# Fitting an antibody to the helices of centromere protein X

Charged and polar side chains sit close to greasy ones on this mostly helical site of centromere protein X, from Eumetazoa. A binder has to cover the hydrophobic parts while offering partners to any polar groups it cuts off from water.

Target sequence: MAGRANFKQETILKLLQMQFKDEKTRVSGDAQKVMTTLMQIYVSEAAARAAKQAKNEGTTVVGVDHFEKILPQLMLDF

Starting antibody Fv: VH: QVQLQESGPGLVKPSQTLSLTCSFSGFSLTTLGYGVGWIRQPSGKGLEWLAYIGAIGKETYNPSLKSRLTISKDTSKNQVSLKITSVTAADTAVYFCARLDEAGFDYWGQGTLVTVSS VL: DIQMTQSTSSLSASVGDRVTITCRASQRINDNLAWYQQKPGKAVKLLIYYANQLQSGVPSRFSGSGSGTDYTLTISSLQQEDFATYFCQQGYSTPLTFGQGTKLEIK

Backbone model:
Amino acid sequence: MAGRANFKQETILKLLQMQFKDEKTRVSGDAQKVMTTLMQIYVSEAAARAAKQAKNEGTTVVGVDHFEKILPQLMLDF
Amino acid sequence: QVQLQESGPGLVKPSQTLSLTCSFSGFSLTTLGYGVGWIRQPSGKGLEWLAYIGAIGKETYNPSLKSRLTISKDTSKNQVSLKITSVTAADTAVYFCARLDEAGFDYWGQGTLVTVSS
Amino acid sequence: DIQMTQSTSSLSASVGDRVTITCRASQRINDNLAWYQQKPGKAVKLLIYYANQLQSGVPSRFSGSGSGTDYTLTISSLQQEDFATYFCQQGYSTPLTFGQGTKLEIK
Repeated sequence: MAGRANFKQETILKLLQMQFKDEKTRVSGDAQKVMTTLMQIYVSEAAARAAKQAKNEGTTVVGVDHFEKILPQLMLDF
Repeated sequence: QVQLQESGPGLVKPSQTLSLTCSFSGFSLTTLGYGVGWIRQPSGKGLEWLAYIGAIGKETYNPSLKSRLTISKDTSKNQVSLKITSVTAADTAVYFCARLDEAGFDYWGQGTLVTVSS
Repeated sequence: DIQMTQSTSSLSASVGDRVTITCRASQRINDNLAWYQQKPGKAVKLLIYYANQLQSGVPSRFSGSGSGTDYTLTISSLQQEDFATYFCQQGYSTPLTFGQGTKLEIK
């Protein structure tokens, strides 16, 4: 329970729909919820790793360079 | 406290499937940020990364061997397995498993020798 | 694929020497570079990660430096137990790749 911020499920649906070649392709409600949860987990993990990297470098400010440093391993895991 | 240990058949005949198991303790693959990779080393040669699997379960393979590799995990047993199909003499090597975290491969097993021979 | 090159395959040195081992990546790897020590009959040991960060439990005589494509491992005062083979490894992109190794031998 890391706070109340959450992606709107309709935003996730619209992003998914942008990738479909067939206009009749649909995403079930449960699939929309799973994808919304996945996006929350991905963002949370990226933030946690970037914050740890910033701490290892002696700063409390998480910058672009910290995200860039952790992205290769994050993409390996996801 | 973190330990990894490889086990394998020692000797495998050409064209057969090589099966390896990594048993580990001191960490779990339920924790995001940790994963297990396989690396091999032919005698007198360098290290070659083979495959990786983490807590989410995404399987990642070296493209040069991808069609022959299968990595899997059993999280409840703290085990990761690697299979290599259709082996040849070129697959003779010491096989290592190692934990990958943000620092790199921070803990390695001792390695297990696998020889492919008739 | 990113090729990692260690131009020196073997290096002779004496106890007390300052030793440097170099590693070059075929493209920029944003400091995603680790150094490992391998001795016969022992597990491979991580020494340095993210180019210049010392792994816990590794003696302070080991250090890493470099950026972009060129990286070095330095042993400031060589000890008897430091005779081993040293590998660099990039973690920037898959496939993860290692240098071919530099064997450090007694002179």

The structures and outcomes here all come from computational prediction, and real binding may differ. Binder residues are labelled VH or VL and numbered sequentially along each chain. Each round is compared with the reference, the best design so far.

## The VH loops and the target's tail

Q: What does serine in place of VH Gly54 do? This CDR-H2 glycine has no lasting contact with the target.

A: Predicted affinity rises, and the change is kept. The serine lies against target Asp77 and hydrogen-bonds to its backbone, probably helping to anchor the loop. Elsewhere, VL Asn32 and VL Gln53 gain hydrogen bonds, while VH Glu102 loses one.

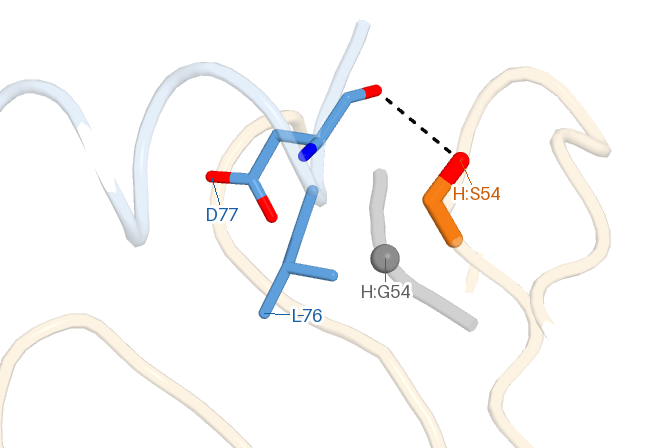
Serine in place of VH Gly54 near target Leu76 and Asp77, with the old residue gray, the new one orange and the target blue. The close-ups each come from a single predicted structure, whose polar contacts are dashed; the description keeps to bonds found in a majority of the models.

Q: What about valine in place of VH Ile56, with asparagine in place of VH Leu100? The isoleucine rests on target Phe78, and the CDR-H3 leucine on target Gln73.

A: The pair scores above the reference and carries forward. Valine keeps the Phe78 contact, while asparagine hydrogen-bonds to Gln73, as VH Tyr52 now does too. Matching amide to amide plausibly helps, though neither change is tested alone.

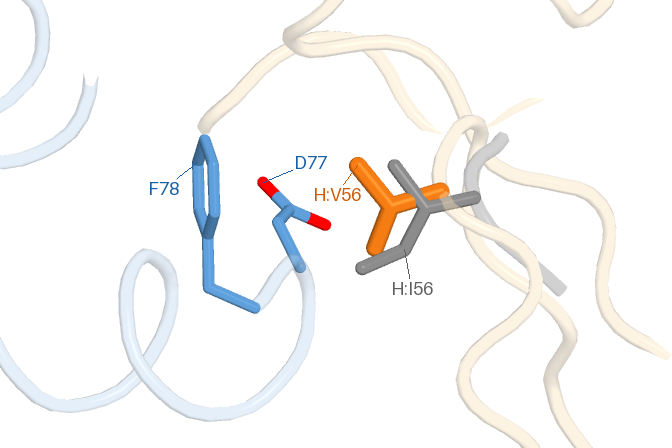
Valine in place of VH Ile56, with target Asp77 and Phe78.

## CDR-L3 beside target Pro72

Q: How does phenylalanine in place of VL Gly91 fare? The glycine only grazes target Pro72.

A: Predicted affinity is about level, so the reference stands. The ring settles against target Gln73, but VH Tyr52 loses its hydrogen bond to that residue, perhaps cancelling any gain.

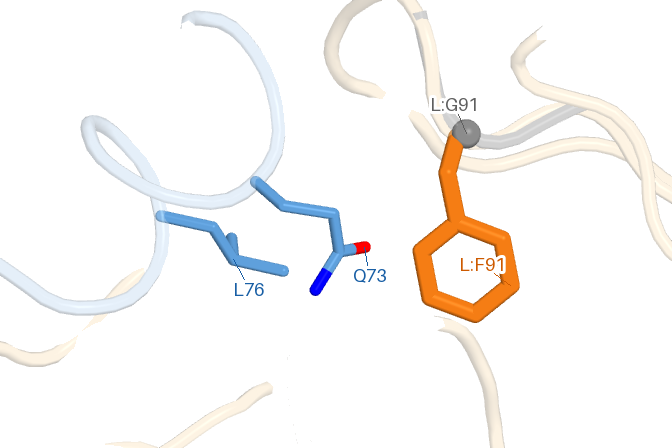
Phenylalanine in place of VL Gly91, with target Gln73 and Leu76.

Q: And phenylalanine in place of VL Gly91 together with glycine in place of VL Ser93, which has no regular target partner?

A: Again the prediction hardly moves, and neither change is kept. The ring reaches target Gln73 and Leu76, the same VH Tyr52 bond disappears, and VL Gly93 stays unengaged. Extra packing here seems to buy little.

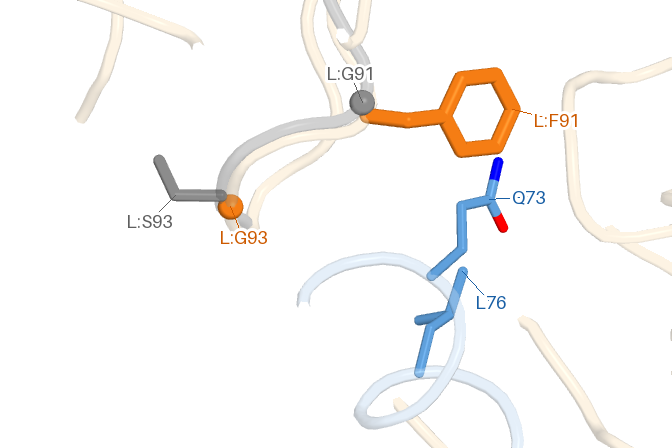
Phenylalanine in place of VL Gly91 and glycine in place of VL Ser93, with target Gln73 and Leu76.

## Across the VH and VL faces

Q: What follows from histidine in place of VH Ser54 and isoleucine in place of VL Tyr50? The serine holds target Asp77, while the CDR-L2 tyrosine lies against target Gln53 and Lys69.

A: Predicted affinity falls sharply, and both are dropped. The variant cannot be placed reliably, so its contacts are unknown. Histidine may crowd a small site, or isoleucine may be a poor substitute for a broad ring.

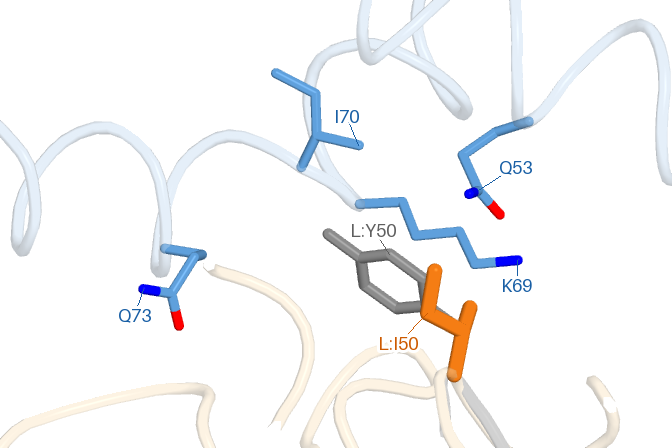
Isoleucine in place of VL Tyr50, overlaid on the reference pose with target Gln53, Lys69, Ile70 and Gln73.

Q: What happens with phenylalanine in place of VH Tyr52, aspartate in place of VH Glu102, glycine in place of VH Ala103 and leucine in place of VL Gly91? The tyrosine hydrogen-bonds to target Gln73 and Asp77 and meets Leu76. The glutamate forms a salt bridge with target Lys52 and touches Arg49, but sits near the like-charged Glu45. The alanine brushes target Gln73, and the old glycine target Pro72.

A: Predicted affinity is higher, making this the reference. VH Phe52 keeps the Leu76 contact without the hydrogen bonds, and the VH Gly103 backbone bonds to Gln73. VH Asp102 and VL Leu91 make only glancing contacts. Glycine may let the backbone approach, and the shorter acid may ease repulsion at the cost of the salt bridge, but the credit belongs to the set.

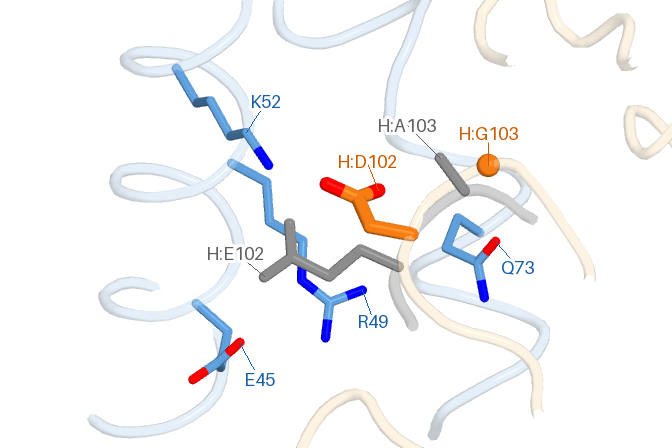
Aspartate in place of VH Glu102 and glycine in place of VH Ala103, with target Glu45, Arg49, Lys52 and Gln73.

Q: How about lysine in place of VH Gly33, methionine in place of VH Lys58, tyrosine in place of VH Asp102 and lysine in place of VL Tyr50? The glycine skims target Arg49 and Asp77, and the aspartate target Arg49 and Gln73. VH Lys58 bonds to the target's Met75 backbone and leans on Phe78, while VL Tyr50 covers target Gln53 and Lys69.

A: This set scores far below the reference and is discarded. No dependable binding geometry emerges, so contacts cannot explain the drop, although methionine could not donate lysine's hydrogen bond.

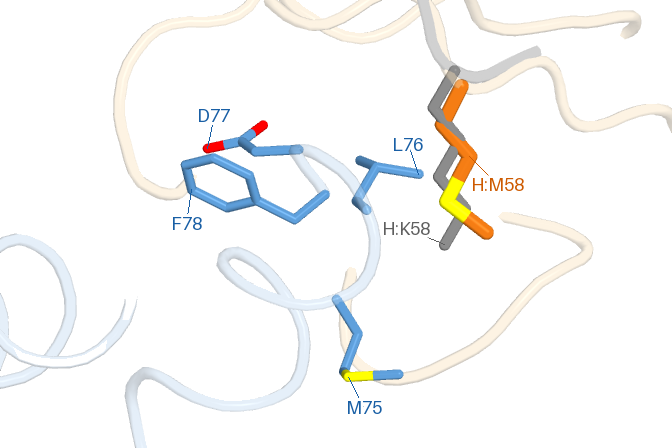
Methionine in place of VH Lys58, overlaid on the reference pose with target Met75 through Phe78.

## Around target Gln73

Q: What comes of serine in place of both VH Asn100 and VH Gly103, each hydrogen-bonded to target Gln73?

A: Predicted affinity is lower, and the reference stays. Neither serine keeps a stable contact. New interactions elsewhere, including a salt bridge from VH Asp102 to target Lys52, apparently fail to replace the CDR-H3 hold on Gln73.

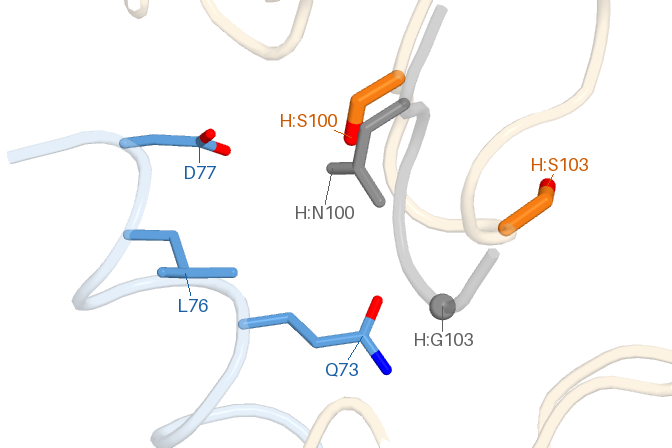
Serine in place of VH Asn100 and VH Gly103, with target Gln73, Leu76 and Asp77.

Q: What about lysine in place of VH Gly33, histidine in place of VH Asn100, and threonine in place of both VL Tyr50 and VL Gln53? The glycine brushes target Arg49 and Asp77, and the asparagine bonds to target Gln73. The tyrosine covers target Gln53 and Lys69, while VL Gln53 hydrogen-bonds to target Gln53 and Asn56.

A: Predicted affinity falls steeply, so none is kept. Histidine still bonds to Gln73 and also meets target Leu76, but lysine finds no partner and the threonines scarcely reach the target. Lost CDR-L2 contact is a plausible cause, despite new salt bridges elsewhere.

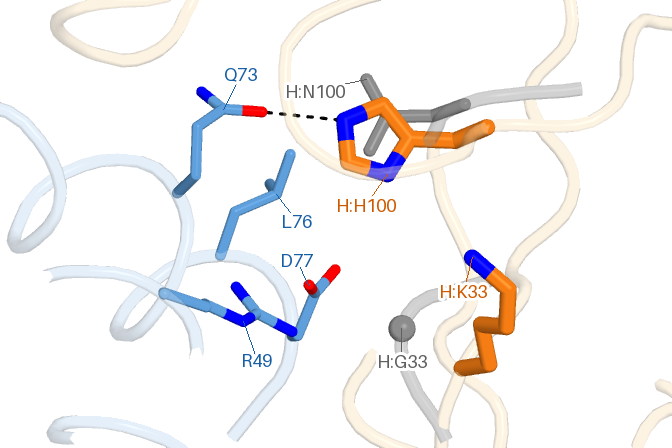
Histidine in place of VH Asn100 and lysine in place of VH Gly33, with target Arg49, Gln73, Leu76 and Asp77.

## CDR-H2 and CDR-L2

Q: How do arginine in place of VH Ser54 and aspartate in place of VL Tyr50 fare? The serine contacts target Asp77, and the tyrosine target Gln53 and Lys69.

A: They score far below the reference, which stays. The charges look complementary on paper, yet no trustworthy arrangement is predicted. Size and shape may matter more at one or both positions.

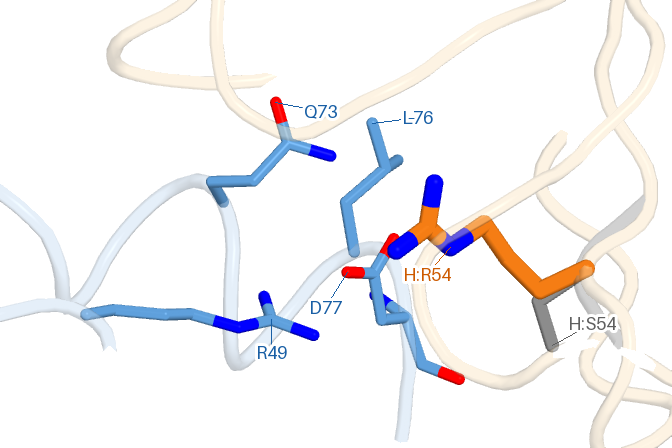
Arginine in place of VH Ser54, overlaid on the reference pose with target Arg49, Gln73, Leu76 and Asp77.

Q: What of leucine in place of VH Lys58 and histidine in place of VL Gln53? The lysine engages target Met75 and Phe78, and the glutamine target Gln53 and Asn56.

A: Predicted affinity falls, and the pair is set aside. Histidine preserves the glutamine's contacts. Leucine still touches Phe78 but cannot bond to the Met75 backbone, and VH Val56 loses its Phe78 contact, making leucine the likelier cause.

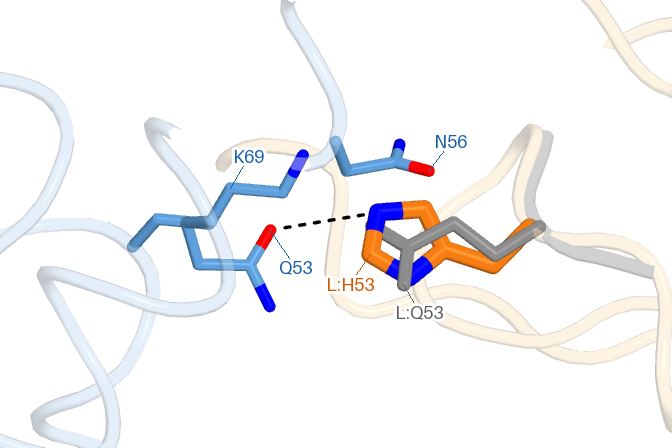
Histidine in place of VL Gln53, with target Gln53, Asn56 and Lys69.

Q: What does arginine in place of VH Lys58 do at the same target Met75 and Phe78 site?

A: It scores about level and is not adopted. Arginine reproduces both contacts, suggesting that either long hydrogen-bond donor serves.

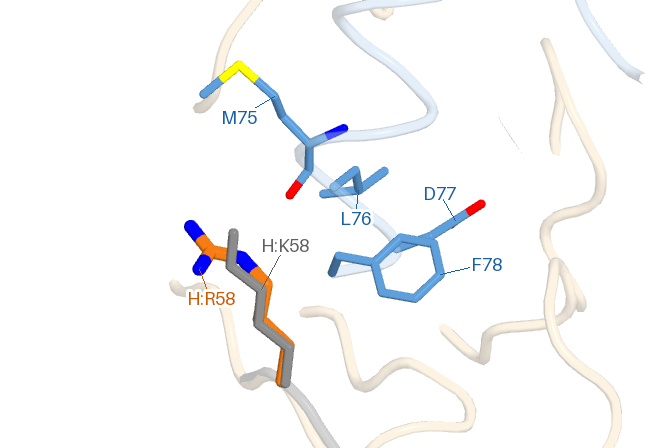
Arginine in place of VH Lys58, with target Met75 through Phe78.

## Along target Lys69 to Gln73

Q: How does arginine in place of VL Leu91 fare? The leucine lightly touches target Pro72 and Gln73.

A: Predicted affinity is essentially unchanged, and leucine stays. Arginine bonds to Gln73 through backbone and side chain, but VH Asn100 loses its own bond there. The new contacts may simply offset that loss.

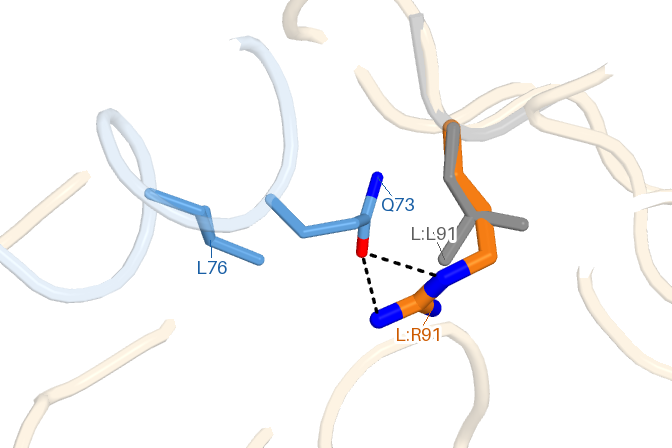
Arginine in place of VL Leu91, with target Gln73 and Leu76.

Q: What about glutamate in place of VL Asp31, a CDR-L1 residue that only just reaches target Lys69?

A: Predicted affinity holds roughly steady, leaving the reference in place. The longer acid lies along Lys69 and forms a salt bridge, whose benefit may be spent on shedding water.

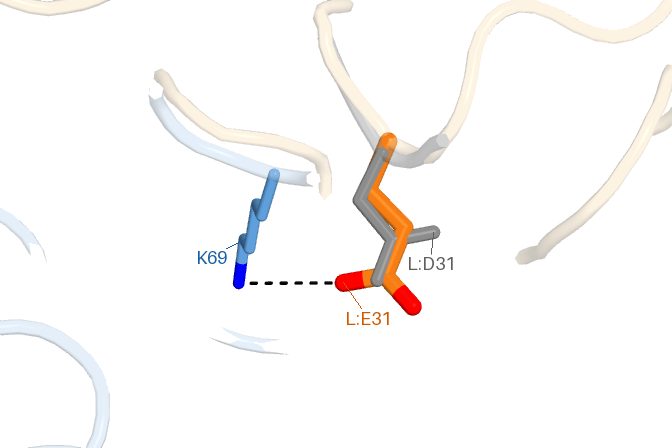
Glutamate in place of VL Asp31, with target Lys69.

Q: What happens with asparagine in place of VH Gly103, whose backbone bonds to target Gln73?

A: It scores below the reference and is dropped. The asparagine merely grazes target Lys52, and both it and VH Asn100 are left without a bond to Gln73. A side chain here probably disturbs the loop's fit.

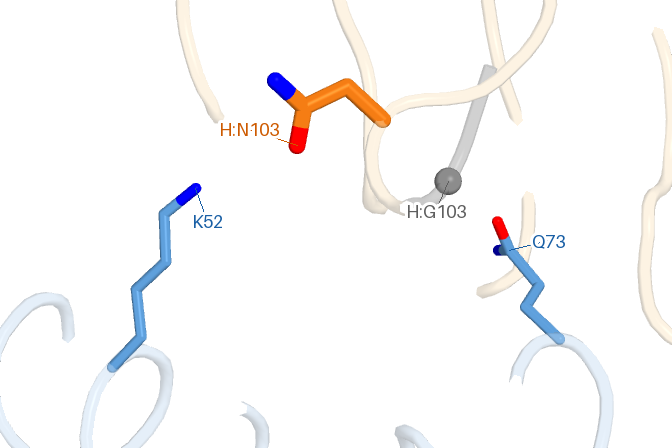
Asparagine in place of VH Gly103, with target Lys52 and Gln73.

## The whole interface

The best design is the one from round six. It carries VH Phe52, Ser54, Val56, Asn100, Asp102 and Gly103, plus VL Leu91. Its predicted affinity is far higher than the starting design's, with moderate confidence in the modelled interface.

Its sequence: VH: QVQLQESGPGLVKPSQTLSLTCSFSGFSLTTLGYGVGWIRQPSGKGLEWLAFISAVGKETYNPSLKSRLTISKDTSKNQVSLKITSVTAADTAVYFCARNDDGGFDYWGQGTLVTVSS VL: DIQMTQSTSSLSASVGDRVTITCRASQRINDNLAWYQQKPGKAVKLLIYYANQLQSGVPSRFSGSGSGTDYTLTISSLQQEDFATYFCQQLYSTPLTFGQGTKLEIK

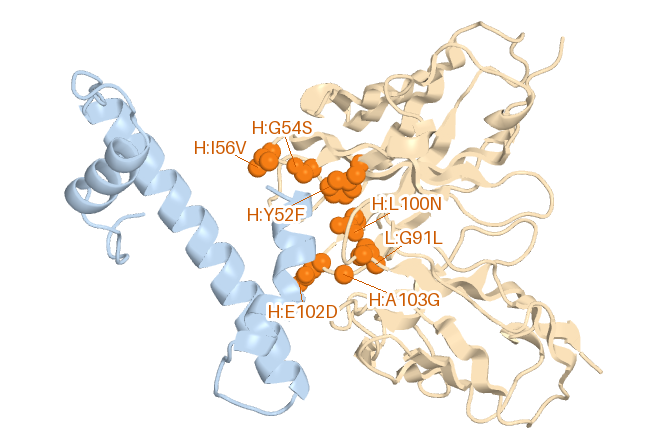
The whole final complex, with the target pale blue, the binder pale orange and the changed side chains as orange spheres.

The predictions favor a polar grip on target Gln73, from an amide at VH 100 and glycine at VH 103. Along the target's tail, they favor an aromatic ring at VH 52 for Leu76, a small hydroxyl at VH 54 for Asp77, a compact hydrophobe at VH 56 for Phe78, and lysine or arginine at VH 58 for the Met75 backbone.

On VL, they favor keeping Tyr50 against target Gln53 and Lys69, with a hydrogen-bonding side chain at VL 53. Every variant lacking that tyrosine scores far lower, though each also carries other changes. Extra contacts from VL 91 or VL 31 bring no clear predicted gain. The changes to avoid are those that enlarge VH Gly103 or give up the backbone hydrogen bonds at the target's tail.